# Minibinder variants against a BlaI/MecI/CopY family regulator

The target was a BlaI/MecI/CopY family transcriptional regulator from Clostridia.

Target sequence: MSRNHFNELSPCEALIMKLIWEAPQDIPVQELIDQLRDDYGKEYARTTVVTFVGKLKDKRFVDTYRKGKSAFIHPLRSEEEYRRQLLKEEADFWFNGKAVDMVASICESQKLEDDEIKRIKKILNGLNK

Starting binder sequence: MTKADIEAMLEQAKAKAGDLSEFIEDAFRILDRAEREIEDEDELDEIFAYYLELYDELERELQ

Modelled complex:
Amino acid sequence: MSRNHFNELSPCEALIMKLIWEAPQDIPVQELIDQLRDDYGKEYARTTVVTFVGKLKDKRFVDTYRKGKSAFIHPLRSEEEYRRQLLKEEADFWFNGKAVDMVASICESQKLEDDEIKRIKKILNGLNK
Amino acid sequence: MTKADIEAMLEQAKAKAGDLSEFIEDAFRILDRAEREIEDEDELDEIFAYYLELYDELERELQ
Repeated sequence: MSRNHFNELSPCEALIMKLIWEAPQDIPVQELIDQLRDDYGKEYARTTVVTFVGKLKDKRFVDTYRKGKSAFIHPLRSEEEYRRQLLKEEADFWFNGKAVDMVASICESQKLEDDEIKRIKKILNGLNK
Repeated sequence: MTKADIEAMLEQAKAKAGDLSEFIEDAFRILDRAEREIEDEDELDEIFAYYLELYDELERELQ
């Protein structure tokens, strides 16, 4: 019986995973620290960042390995897979599996621009094919 | 306190830990101290990389 908790990422863990997924290659811990500071204004101590990486390792989101003097971080799960699982769980829990209600809620809460509306219509048209 | 001293403390914490949670808690204190006492950034990188290796070793040992 799996105790997989895809939606268990804390806000900070999720931010860190997005940086790891957006990186073109496995990144060293120091670069993660630098990007958190530079891109998001999060000035975390090295010990704090490594603790979050440890939590992500425990949740099987990442693996680490040594290359030279530094530890590098490798994602074990794709961002697309995680996003789809998260959206499915939210739809199941809050909308009783009715994805149309989730989409309606997003549309009602967002000020969609004309080009965004056109893109949504194109996606919906593709589903009929 | 030297890099070697820190690494020895991490090894001792690993050796006595009964589970990963205990190791993580003990290592946090050691690493927090290392960050305050070690000025050389390359040495800190090496210490933190070594911690993550010890973490992996303990995880495998406990399976």

All structures and outcomes described here are predictions from a structural model, plausible but untested by experiment.

## Binder helices 2 and 3 against target R46, K57 and A71

The first variant, A49W/D56Y, was predicted to bind far more weakly than the starting design, which remained the current lead. Both positions lay on binder helix 3. A49 had rested against target A71, while D56 had formed a salt bridge with target K57, close to the like charge of target D63. The variant could not be placed reliably on the target, so its contacts were unknown. Tryptophan may have crowded a site suited to a methyl group, and tyrosine gave up the charge pair, but their effects could not be separated.

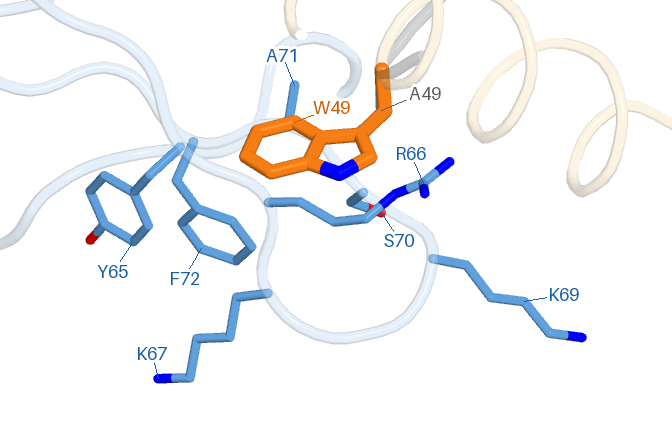
A49W laid onto the starting pose near target R66, K69 and A71, with the old side chain gray, the new one orange and target residues blue. Only one of the repeated predictions is pictured each time, with dashes for its possible hydrogen bonds; the discussion ignores those that don't recur across predictions.

E35N/A49T scored below the current lead. E35, on binder helix 2, had lain against target A45 and R46 and made hydrogen bonds to the backbone of R46 and T47 and to the T47 side chain. No dependable binding arrangement emerged for the variant. Asparagine, shorter and neutral, probably could not reproduce that network, and the branched threonine may have fitted poorly beside target A71. Either mutation could have caused the loss.

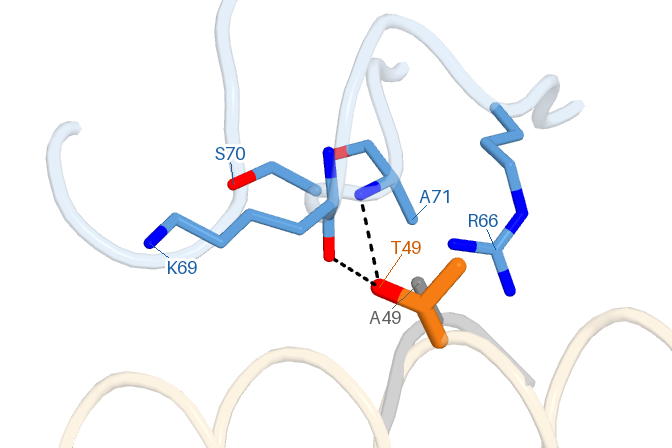
A49T beside target R66, K69, S70 and A71.

For L44Y alone, the predicted effect was negative. L44, on binder helix 3, had leaned against target R46, and the tyrosine variant's position on the target was uncertain. Arginine has a hydrocarbon stem that can pack against leucine while its charged tip pairs with acids, here binder E41 and D45. A bulkier, more rigid ring may have disturbed that arrangement.

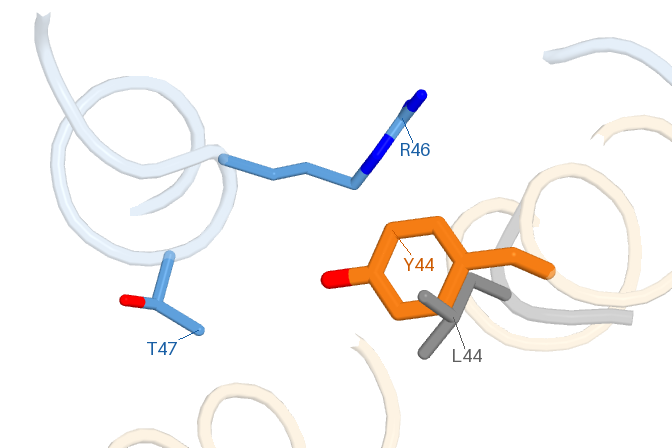
L44Y next to target R46 and T47.

D45H left predicted binding essentially unchanged and was not kept. The aspartate's salt bridge with target R46 gave way to a histidine that only grazed target Q30, R46 and K69. Meanwhile binder E35 gained a salt bridge with R46, losing its contact with target A45 and its hydrogen bonds to the target backbone. One acid apparently stood in for another, which could explain the even result.

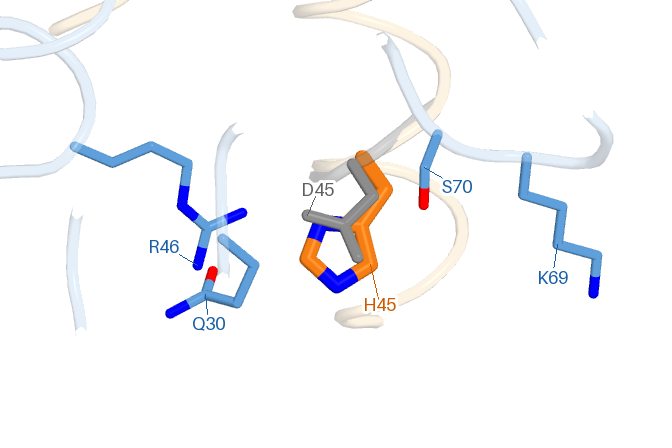
D45H among target Q30, R46, K69 and S70.

F48Y was predicted to weaken binding. The phenylalanine, on binder helix 3, had nestled against R46, T47 and V50 of a target helix. The variant yielded no trustworthy complex to inspect. Tyrosine adds only a hydroxyl, but that group needs both room and a hydrogen-bond partner, and this site may have lacked one or both.

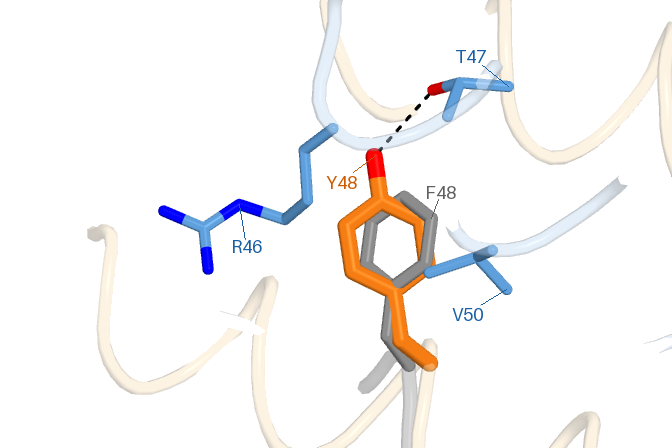
F48Y against target R46, T47 and V50.

The single mutation A49D also scored below the current lead. Binder A49 had made a small nonpolar contact with target A71, and with aspartate there the binding mode became uncertain. Target R66 and K69 were nearby, yet their positive charges did not make the acid favorable. A likely reading is that the position lay too close to the target surface to hold a larger, charged group with its surrounding water.

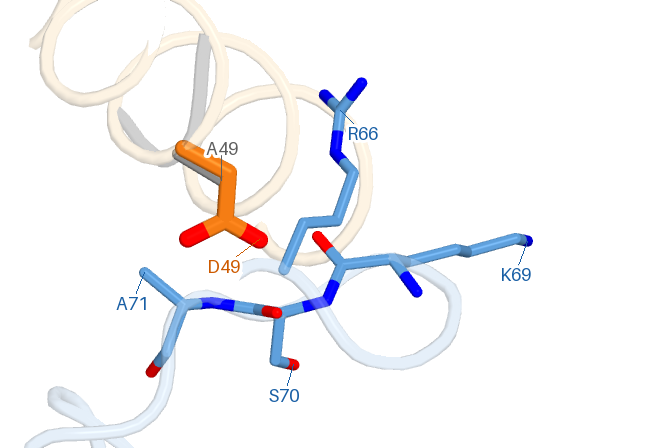
A49D laid onto the starting pose, with target R66, K69, S70 and A71.

E41R/D56Q had a large negative predicted effect. Each mutation removed an acid from a salt bridge: binder E41 had paired with target R46, and binder D56 with target K57. No new contacts could be assigned with confidence. Arginine at 41 would be expected to repel R46, while glutamine at 56 could offer K57 a hydrogen bond but no opposite charge. How the loss divided between them was unknown.

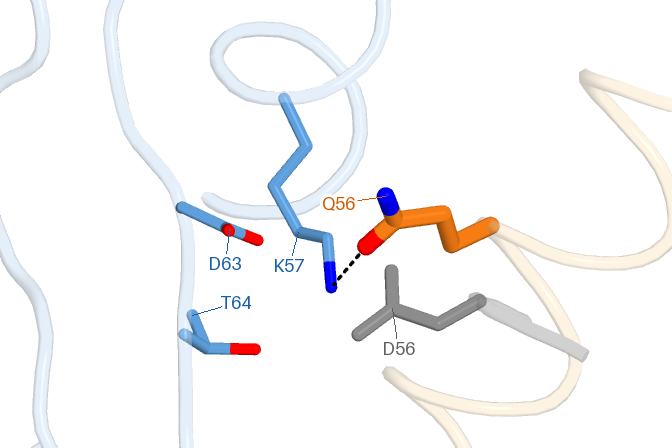
D56Q near target K57, D63 and T64.

With E41S alone, the binder was predicted to bind more weakly. Serine is short and uncharged and could not replace the glutamate's salt bridge with target R46. Although this variant had no reliable placement, it isolated position 41 and suggested that losing the charge pair was costly even without introducing repulsion.

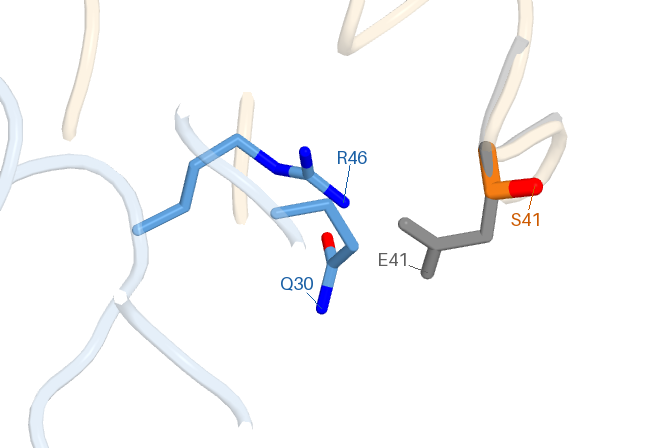
E41S with target Q30 and R46.

E35I/E41D was predicted to weaken binding, and its complex was too uncertain to interpret. The isoleucine side chain could make none of the hydrogen bonds that binder E35 had formed with target R46 and T47. Aspartate kept the charge at binder position 41 but shortened its reach toward R46 by one carbon. Lost hydrogen bonds, lost reach or both may have been responsible.

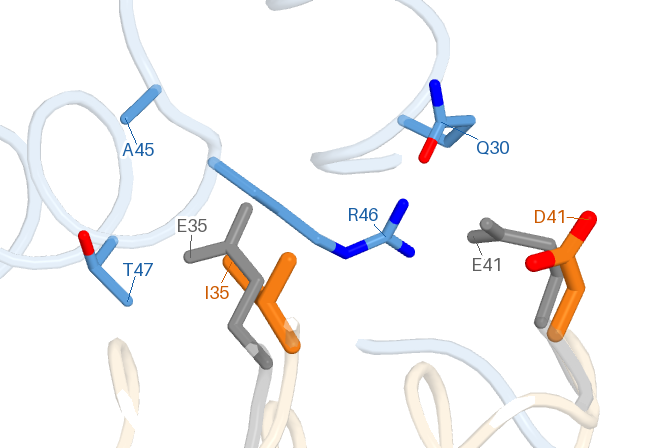
E35I and E41D around target Q30, A45, R46 and T47.

F28H/D56Y scored far below the current lead, still the starting design. F28, on binder helix 2, had covered target T47, and the smaller, more polar histidine may have done so less well. Tyrosine again removed the acid that paired with target K57. The variant found no convincing position on the target. Every variant that replaced binder D56 suffered a large loss, which pointed to that salt bridge, although each also carried a second mutation.

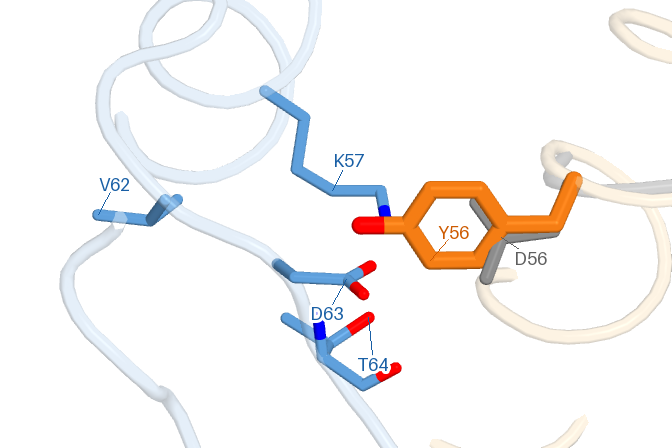
D56Y laid onto the starting pose, beside target K57, V62, D63 and T64.

## The edge of the interface at target R60

E59W was predicted to strengthen binding, and this variant became the current lead. Near the C-terminal end of binder helix 3, E59 had formed a salt bridge with target R60. Tryptophan lay against that arginine instead, and elsewhere binder E35 lost its contact with target A45. A broad aromatic ring can pack well against arginine, whereas an exposed salt bridge often contributes little because water competes for both charges. The gain may have come from the new packing or from removing an acid from an already very acidic helix.

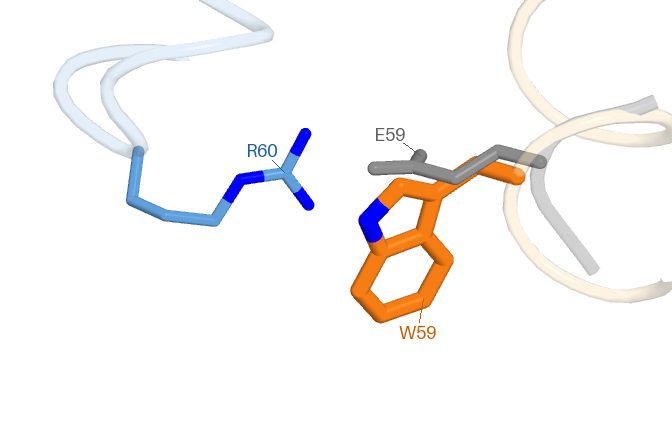
E59W beside target R60.

## Around target R46 and T47

L44D, made on the lead carrying W59, was predicted to bind far more weakly. Binder L44 only brushed target R46 in that lead, so lost contact alone did not explain the size of the drop, and the variant gave no reliable structure of the complex. Aspartate might seem a natural partner for arginine, but binder E41 and D45 were already close by. Since tyrosine had also fared poorly here, leucine may have supported the binder's own helix packing in a way neither replacement could.

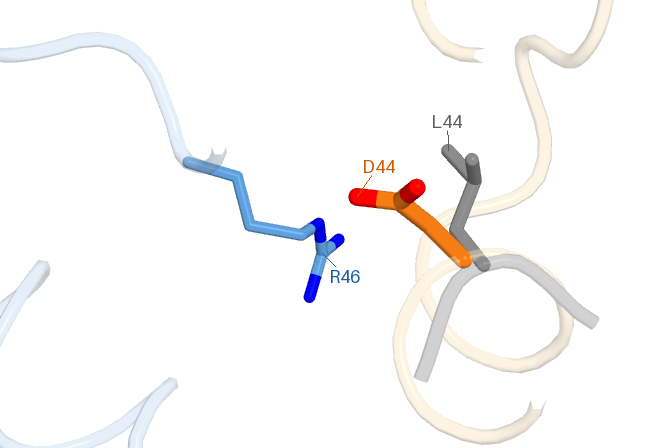
L44D laid onto the current lead's pose, next to target R46.

The predicted effect of E35Y was strongly negative. Binder E35 had touched target R46 and hydrogen-bonded to the backbone of R46 and T47, as well as to the T47 side chain. Where the tyrosine variant would sit was unclear. A carboxylate suits the exposed backbone amides at the start of a helix, and a bulky neutral ring probably could not take over that role. This agreed with the losses in the double variants carrying asparagine or isoleucine here.

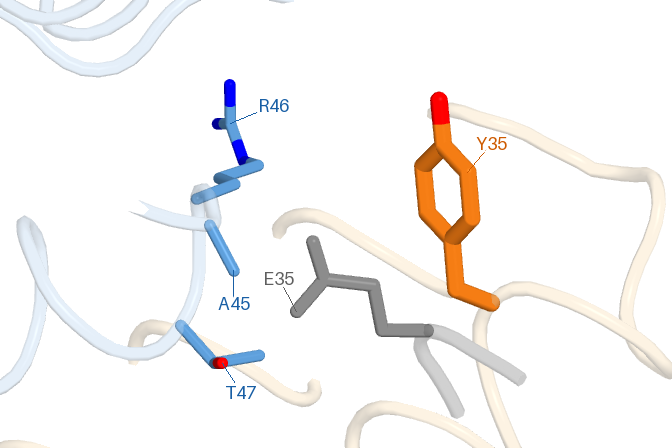
E35Y facing target A45, R46 and T47.

## Binder helix 3 along target V50, K57 and D58

Y51F/W59A scored above the current lead and replaced it. Binder F51 kept the contact that tyrosine had made with target V50, while A59 had no lasting contact with the target, giving up the packing against R60. Binder Y55 also gained a hydrogen bond to target D58. Phenylalanine may have suited the nonpolar valine better, but neither mutation was tested alone. The result did show that a favorable prediction did not require tryptophan at position 59.

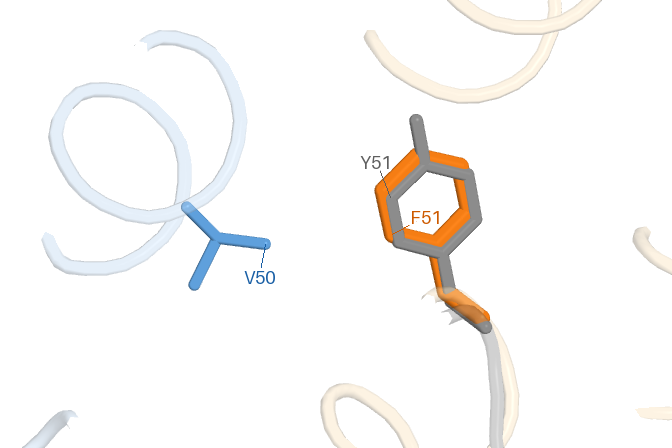
Y51F against target V50.

Adding Y55F gave a variant predicted to bind more tightly, and it became the current lead. Binder Y55 had rested on target K57 and D58, with hydrogen bonds to the backbone and side chain of D58. Phenylalanine kept the packing without those bonds. Elsewhere, binder L20 met target D58 and binder I24 met target K55, while binder E46 lost a backbone hydrogen bond with target R66. Removing the hydroxyl may have let helix 2 settle closer to the target, with the added packing outweighing the lost polar contacts.

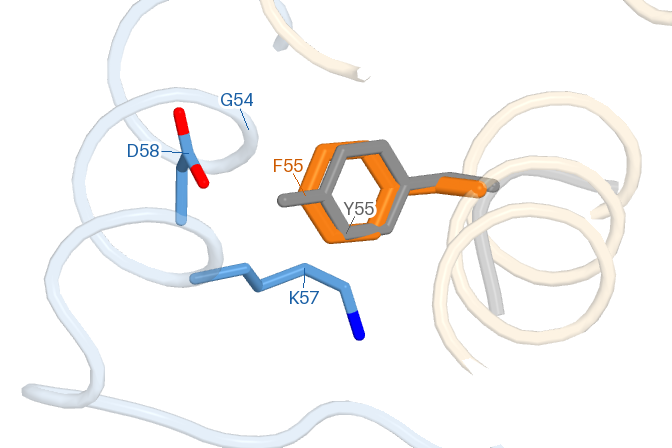
Y55F with target G54, K57 and D58.

E46Q/F55E was predicted to weaken binding greatly and was not carried forward. Binder Q46 still touched target K69, as glutamate had, but E55 made no consistent target contact in place of the ring's packing against K57 and D58. Binder L20 also lost contact with target D58, and binder I24 with target G54 and K55. These changes implicated position 55, where an acid would lack the ring's surface and might be repelled by D58, although a contribution from E46Q could not be excluded.

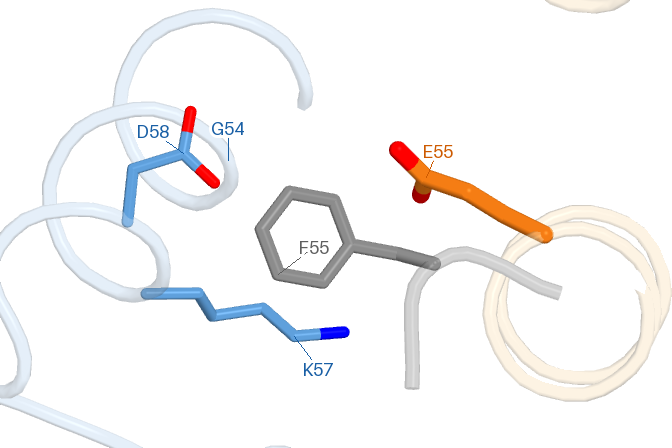
F55E near target G54, K57 and D58.

## The whole interface

The best design overall carried Y51F/Y55F/E59A relative to the starting binder. It scored far above the start, and its interface was predicted with confidence.

Final binder sequence: MTKADIEAMLEQAKAKAGDLSEFIEDAFRILDRAEREIEDEDELDEIFAYFLELFDELARELQ

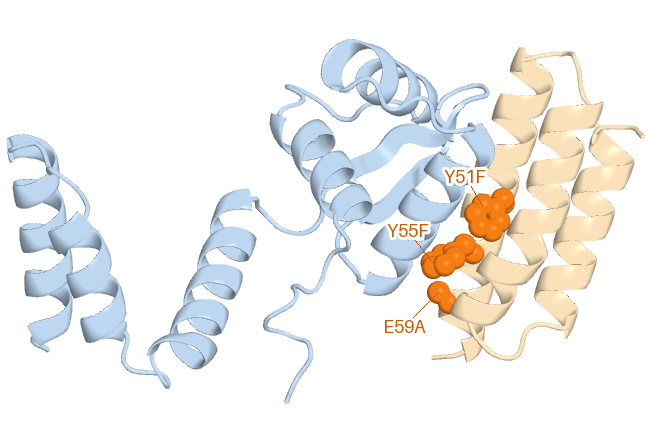
The final complex, with the target pale blue, the binder pale orange and the side chains changed by Y51F/Y55F/E59A as orange spheres.

The predictions favored well-placed acids around target R46 and T47: glutamate at binder position 35 for hydrogen bonding, and glutamate at 41 for a salt bridge. Aspartate at 56, opposite target K57, also appeared worth keeping, though that evidence came only from paired mutations. Other charge pairs seemed less important, since position 45 tolerated histidine and position 59 did better without its glutamate. The salt bridges from binder D42 to target K69 and from binder E53 to target R66 went untested.

Between these polar anchors, the predictions favored nonpolar side chains on the binder: leucine at 44, a small alanine at 49 against target A71, and phenylalanine at 48 and 55 along the target helix. Phenylalanine at 51 fitted the same pattern, with less direct support, and binder L20, I24, F28, L31 and L52 completed the modelled packing surface. The changes to avoid were ring hydroxyls at 48 or 55, tyrosine at 44, loss of the anchoring acids, and new acids at 44, 49 or probably 55, even with a positive target residue nearby.